# A nanobody against a DUF2188 domain-containing protein

A valine on a target helix sits at the centre of this site, where all three binding loops of a nanobody meet. The target is a DUF2188 domain-containing protein from Cupriavidus, and the sequence shown may be one domain of it.

Target sequence: MTTQIQVVPYRDGWDVIHEGARYADSHHADREVAVMAGTVLARGEGATLVTYDRAGRECGRVDYATRAVGALA

Starting nanobody: EVQLLESGGGEVQPGGSLRLSCAASGSTSRYYLESWYRQAPGKQREWVSTIANYGDIFYAESVKGRFTISRDNAKNTLYLQMSSLRAEDTAVYYCAREDLSLTKGRPGKLYWGQGTLVTVKP

Modelled complex:
Amino acid sequence: MTTQIQVVPYRDGWDVIHEGARYADSHHADREVAVMAGTVLARGEGATLVTYDRAGRECGRVDYATRAVGALA
Amino acid sequence: EVQLLESGGGEVQPGGSLRLSCAASGSTSRYYLESWYRQAPGKQREWVSTIANYGDIFYAESVKGRFTISRDNAKNTLYLQMSSLRAEDTAVYYCAREDLSLTKGRPGKLYWGQGTLVTVKP
């Protein structure tokens, strides 16, 4: 099962949360800091980092588990 | 528990330079962010810069090219080298450290220093 870490808008800031978790791993006022926190977690776990904009639309995706995907292609 | 102690603040002329330090103790996490924030009188706290344990570095647009964040792992100390200082950089500067958990749904822990005052004279 591929782990996904999400950076999503929450209240007046941003949550970093594992997909399917009830509680966020962290919350940040600044989106840039939330993305950095999500990146630390995703790199540490070999997970996919998915980032969303303020409207809740996906705007970024980095797959640390499959960073070498190009090796298969 | 993590304790953070800032130093290096002071008064400086416009165009001058200062180096802030933040000595950390008690931390054992390998997954962390270390940041500088600042708060000018009557203003809300503003993010300045962050360095992650993997070495990634980011700056607020207002300080890019003038400020450099770094850390000394042997001393467990975070630095902010400030150059080309302006009156609008006058603020109390805070270091912050967030220890992140790889445990799904377990919140990280955020620690703050007491702050160090930087005054850029007109």
């Amino acid at each position: 099962m591929t782990t996904q870490i999400q950076v999503v808008p929450y209240r007046d800031g941003w949550d970093v949360i594992h997909e399917g978790a009830r509680y966020a791993d962290s919350h940040h006022a600044d989106r840039e800091v939330a993305v950095m926190a999500g990146t630390v977690l995703a790199r540490g776990e070999g997970a996919t980092l998915v980032t969303y904009d303020r409207a809740g639309r996906e705007c970024g995706r980095v797959d640390y588990a499959t960073r070498a995907v190009g090796a298969l292609a | 528990e993590v304790q953070l102690l800032e130093s290096g603040g002071g008064e400086v002329q416009p165009g001058g330079s200062l180096r802030l330090s933040c000595a950390a103790s008690g931390s054992t996490s390998r997954y962390y962010l270390e940041s500088w924030y600042r708060q000018a009188p009557g203003k809300q706290r503003e993010w300045v810069s962050t360095i992650a344990n993997y070495g990634d570095i980011f700056y607020a647009e207002s300080v890019k090219g003038r400020f450099t964040i770094s850390r000394d792992n042997a001393k467990n100390t975070l630095y902010l080298q400030m150059s080309s200082l302006r009156a609008e950089d006058t603020a109390v500067y805070y270091c912050a450290r967030e220890d992140l958990s790889l445990t799904k749904g377990r919140p990280g822990k955020l620690y703050w220093g007491q702050g160090t005052l930087v005054t850029v004279k007109p």

All structures and binding outcomes here are computed predictions, with no experimental measurements behind them. Residues are numbered sequentially along each chain, not by an antibody scheme.

That valine is the target's Val40, which forms a nonpolar helical face with Val33, Met36, Ala37 and Leu41. Nearby, target residues His18 to His28 offer loop and strand segments to the binder's CDR3. Each trial makes one replacement in the template, meaning the best binder so far, beginning with the starting nanobody.

## The helical face and its margins

Trial 1. Is the tyrosine 31 to proline variant expected to keep, gain or lose binding to the target?

Prediction: It is likely to lose a great deal. The binder's Tyr31, in CDR1, rests against target Val40, and with proline no reliable pose emerges. Losing the aromatic ring and restricting the backbone could both contribute.

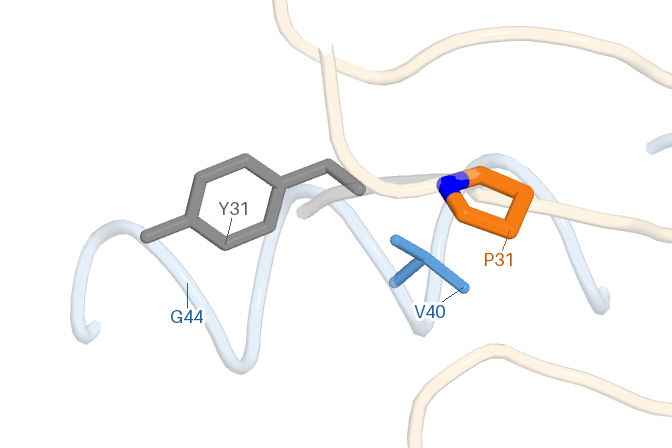
Tyrosine 31 to proline, laid onto the template's pose, with the old side chain gray, the new one orange and target Val40 and Gly44 blue. The close-ups each come from a single predicted structure, whose polar contacts are dashed; the text follows the consensus of the predictions, so the two can differ.

Trial 2. Is the arginine 106 to tyrosine variant predicted to bind the target more strongly?

Prediction: No, it appears to bind more weakly. Arg106, in CDR3, only grazes target Asp25, yet the variant cannot be placed with confidence. So faint a contact does not explain the decline.

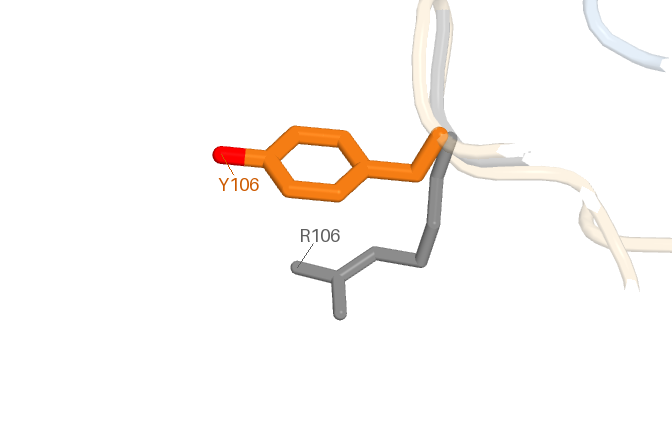
Arginine 106 to tyrosine, with no target residue near enough to draw.

Trial 3. If we change tyrosine 31 to leucine, should we expect the binder to improve?

Prediction: No, expect a steep decline. The tyrosine's contact with target Val40 gives way to an uncertain pose. Leucine is hydrophobic and lacks proline's backbone restriction, which suggests that nonpolar character alone is insufficient here.

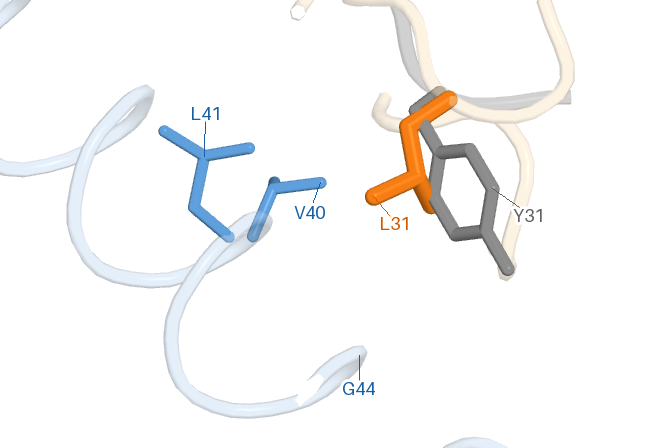
Tyrosine 31 to leucine, with target Val40, Leu41 and Gly44.

Trial 4. Is predicted binding lower or higher after changing tyrosine 54 to tryptophan?

Prediction: Much lower. Tyr54, in CDR2, lies against target Val40 and Arg43, whereas the variant has no dependable binding mode. Tryptophan is also aromatic, so its extra bulk or missing hydroxyl may be responsible.

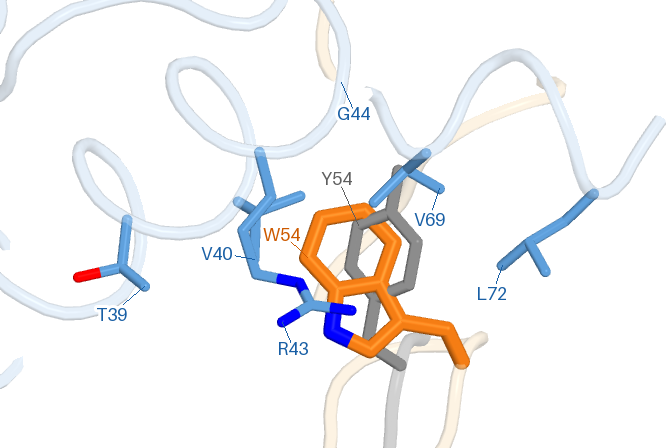
Tyrosine 54 to tryptophan, with target residues including Thr39, Val40, Arg43 and Gly44.

Trial 5. What consequence does changing leucine 33 to valine have for modelled binding?

Prediction: Binding becomes far weaker. Leu33, in CDR1, nestles against target Met36 and Ala37, and with valine the complex is no longer confidently modelled. The shorter side chain, branched close to the backbone, probably fills this nonpolar patch less well.

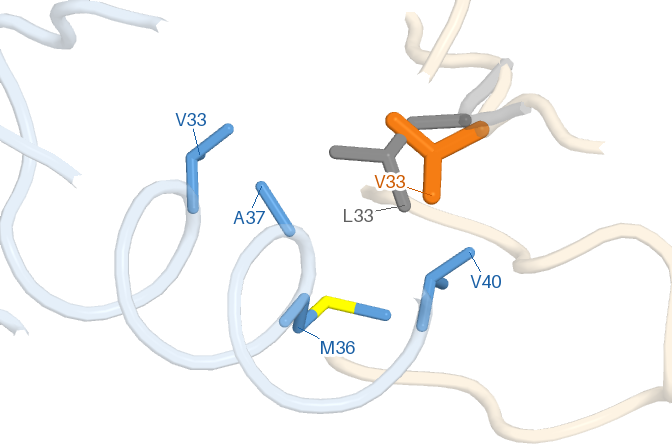
Leucine 33 to valine, laid onto the template's pose, with target Val33, Met36, Ala37 and Val40.

Trial 6. After changing aspartate 56 to glycine, how well is the nanobody expected to bind?

Prediction: Probably less well than before. Asp56, in CDR2, forms a salt bridge with target Arg43. Glycine has no side chain to pair with that charge, which may be why the variant lacks a reliable pose.

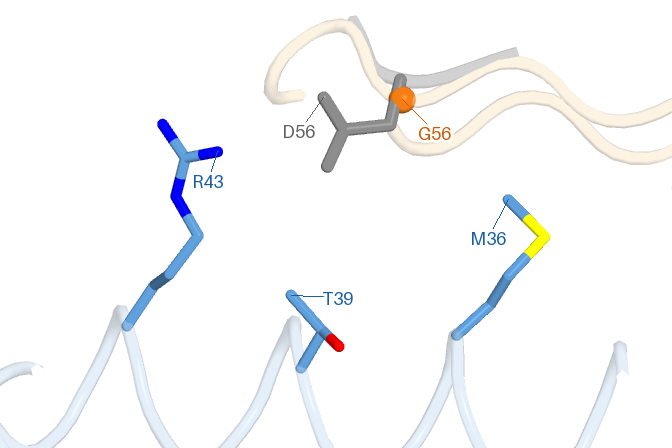
Aspartate 56 to glycine, laid onto the template's pose, with target Met36, Thr39 and Arg43.

Trial 7. Should the aspartate 56 to threonine variant be expected to keep, gain or lose binding?

Prediction: It is likely to lose heavily. Threonine is polar but neutral, so it cannot reproduce the salt bridge to target Arg43, and the pose is again uncertain. Both results at this position suggest that charge matters, though the contacts do not show why threonine fares worse than glycine.

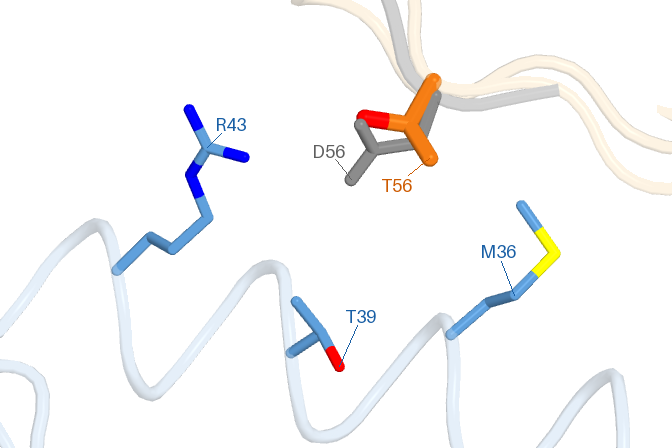
Aspartate 56 to threonine, laid onto the template's pose, with target Met36, Thr39 and Arg43.

Trial 8. Is the tyrosine 31 to isoleucine variant predicted to bind more strongly?

Prediction: No, it appears to bind far more weakly. The ring that meets target Val40 is gone, and no convincing pose remains. Proline, leucine and isoleucine all fall well short, so tyrosine's reach, flat ring or hydroxyl probably matters.

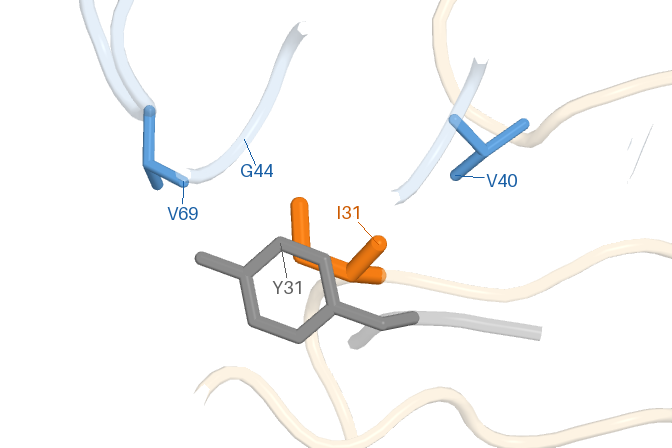
Tyrosine 31 to isoleucine, with target Val40, Gly44 and Val69.

Trial 9. If we change tyrosine 54 to arginine, should we expect an improvement?

Prediction: No, expect a decline. Without the ring against target Val40 and Arg43, the binder's placement becomes doubtful. Repulsion between the arginines may contribute, but neutral tryptophan also loses, so the particular fit of tyrosine is the likelier common explanation.

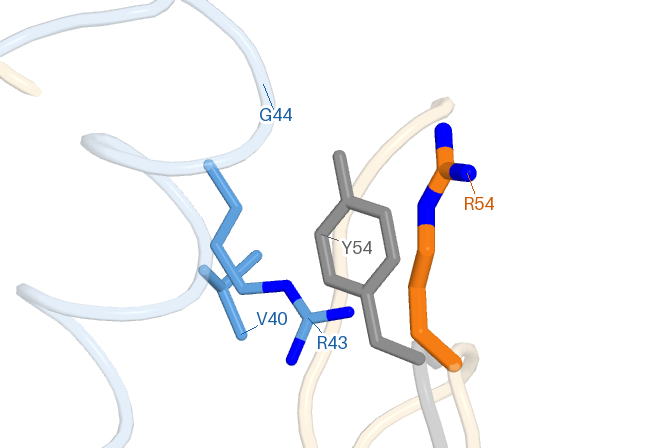
Tyrosine 54 to arginine, laid onto the template's pose, with target Val40, Arg43 and Gly44.

Trial 10. Is computed binding lower or higher after changing tyrosine 32 to arginine?

Prediction: Far lower. Tyr32, in CDR1, merely brushes target Val40, yet the variant has no trustworthy pose. The contacts leave this unexplained, though a long, charged side chain might disturb the loop. The template is still the starting nanobody.

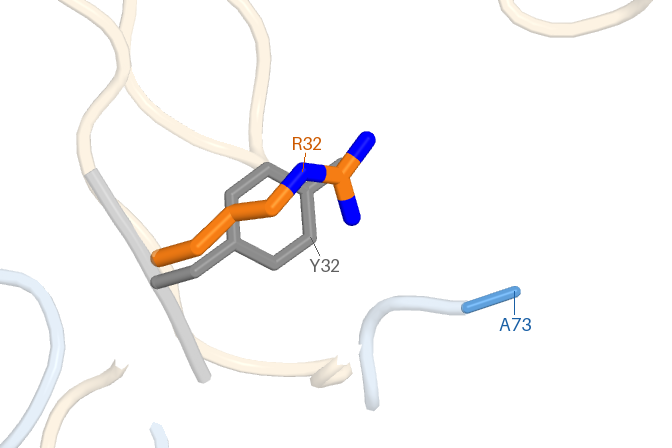
Tyrosine 32 to arginine, with target Ala73.

## The strand beside the helix

Trial 11. What consequence does changing glutamate 98 to leucine have for predicted binding?

Prediction: Binding becomes much stronger. Glu98, in CDR3, hardly meets target Ser26 and His28. Leucine settles against that serine, and the binder's Leu33 gains contact with target Val40. Burying a carboxylate without a good partner is costly, so a nonpolar side chain of similar size plausibly suits this spot better. The Leu98 variant becomes the template.

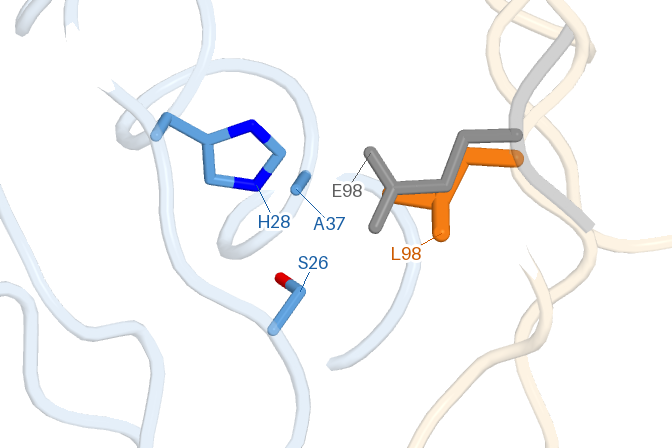
Glutamate 98 to leucine, with target Ser26, His28 and Ala37.

Trial 12. After changing leucine 98 to valine, how well is the nanobody expected to bind?

Prediction: Probably far less well than before. Valine gives up leucine's contact with target Ser26 and only skims target His28. Both side chains are nonpolar, so length and shape appear to count as well as the absence of charge. The template keeps Leu98.

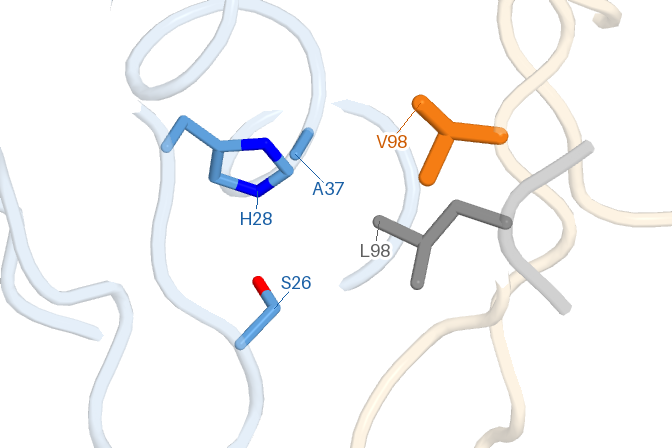
Leucine 98 to valine, with target Ser26, His28 and Ala37.

## The amino-terminal turns of the helix

Trial 13. Is the phenylalanine 58 to alanine variant expected to keep, gain or lose binding?

Prediction: It is likely to gain. Phe58, in CDR2, leans on target Met36, while alanine sits against target Glu32 instead. A small side chain may let this part of the binder approach the helix more comfortably, even at the price of a hydrophobic contact. Ala58 joins Leu98 in the template.

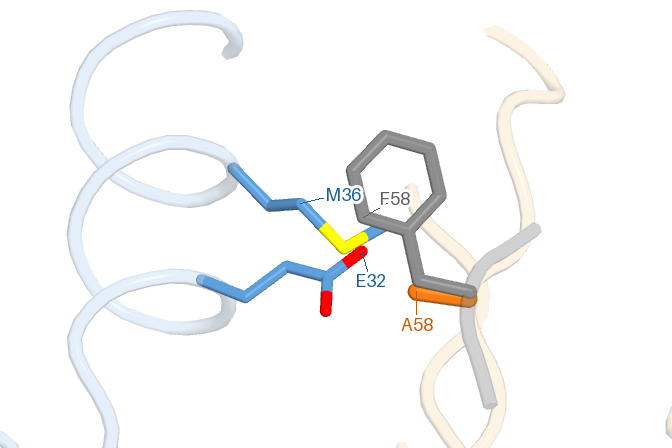
Phenylalanine 58 to alanine, with target Glu32 and Met36.

## The target loop and the rim of the interface

Trial 14. Is the glycine 105 to aspartate variant predicted to bind more strongly?

Prediction: Yes, it appears to bind more strongly. In the current template, Gly105 of CDR3 makes only glancing contact with target Ala21 and Tyr23. Aspartate fits against target Ala21, Arg22 and Tyr23 and hydrogen bonds to the backbone of Arg22 and Tyr23. A carboxylate is a good partner for exposed backbone amides, and these bonds probably outweigh the accompanying loss of packing between binder Leu98 and target Ser26. Asp105 is carried forward.

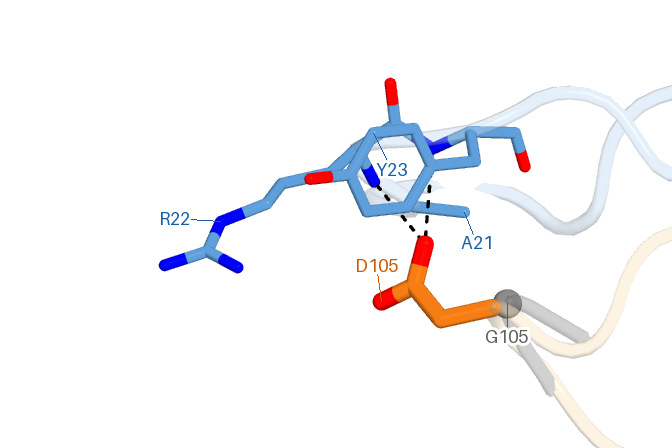
Glycine 105 to aspartate, with target Ala21, Arg22 and Tyr23.

Trial 15. If we change arginine 106 to tyrosine in this template, should we expect the binder to improve?

Prediction: No, expect no meaningful change. Either side chain just grazes target Asp25, and binder Leu98 regains its contact with target Ser26 without evident benefit. The same replacement is harmful in trial 2, so its effect seems to depend on the rest of the interface. The template retains Arg106.

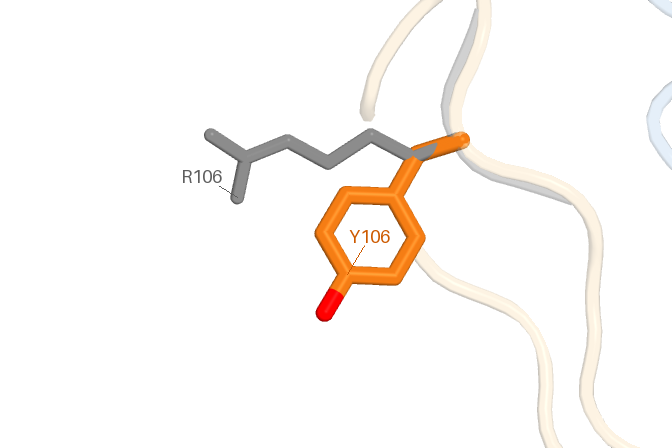
Arginine 106 to tyrosine, with no target residue within drawing range.

Trial 16. Is predicted binding lower or higher after changing tyrosine 32 to asparagine?

Prediction: Neither; it is essentially the same. Asparagine, like tyrosine, scarcely meets target Val40, and binder Leu98 again recovers its contact with target Ser26. The ring seems dispensable here. The loss in trial 10 could reflect either arginine itself or the earlier template. Tyr32 stays.

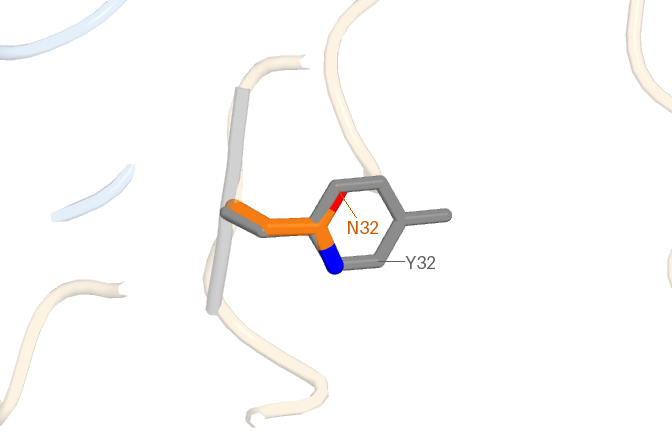
Tyrosine 32 to asparagine, with no target residue close enough to show.

## The whole interface

The best design carries glutamate 98 to leucine, phenylalanine 58 to alanine and glycine 105 to aspartate. It is predicted to bind far better than the starting nanobody, and its interface is modelled with confidence.

Best design: EVQLLESGGGEVQPGGSLRLSCAASGSTSRYYLESWYRQAPGKQREWVSTIANYGDIAYAESVKGRFTISRDNAKNTLYLQMSSLRAEDTAVYYCARLDLSLTKDRPGKLYWGQGTLVTVKP

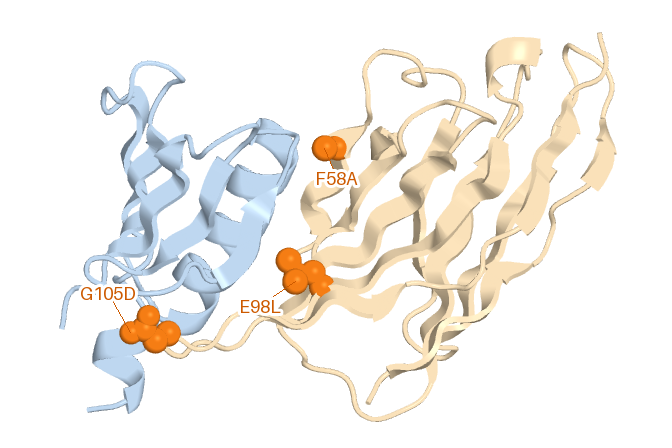
The whole complex, with the target pale blue, the binder pale orange and the side chains that differ from the start as orange spheres.

The predictions favor a binder that covers the target helix with aromatic and nonpolar side chains. The binder's Tyr31, Asn53, Tyr54 and Leu100 surround target Val40, its Leu33 covers target Met36 and Ala37, and its Trp47, Thr50 and Leu102 extend the contact along the helix. Among these, the trials support tyrosine at 31 and 54 and leucine at 33, while the others are untested.

Elsewhere on the binder, the predictions favor a small side chain at 58, leucine at 98 and an aspartate at 105 to hydrogen bond with the target's loop backbone. They also support keeping Asp56. Neither its salt bridge nor the packing of Leu98 appears in the best design's model, so the reasons for those two preferences remain tentative.

The predictions argue against proline or aliphatic residues at binder position 31, tryptophan or arginine at 54, valine at 33 or 98, and glycine or threonine at 56. Positions 32 and 106 each tolerate a replacement in the improved template but gain nothing from it, and arginine at 32 and tyrosine at 106 are both disfavored in the starting nanobody.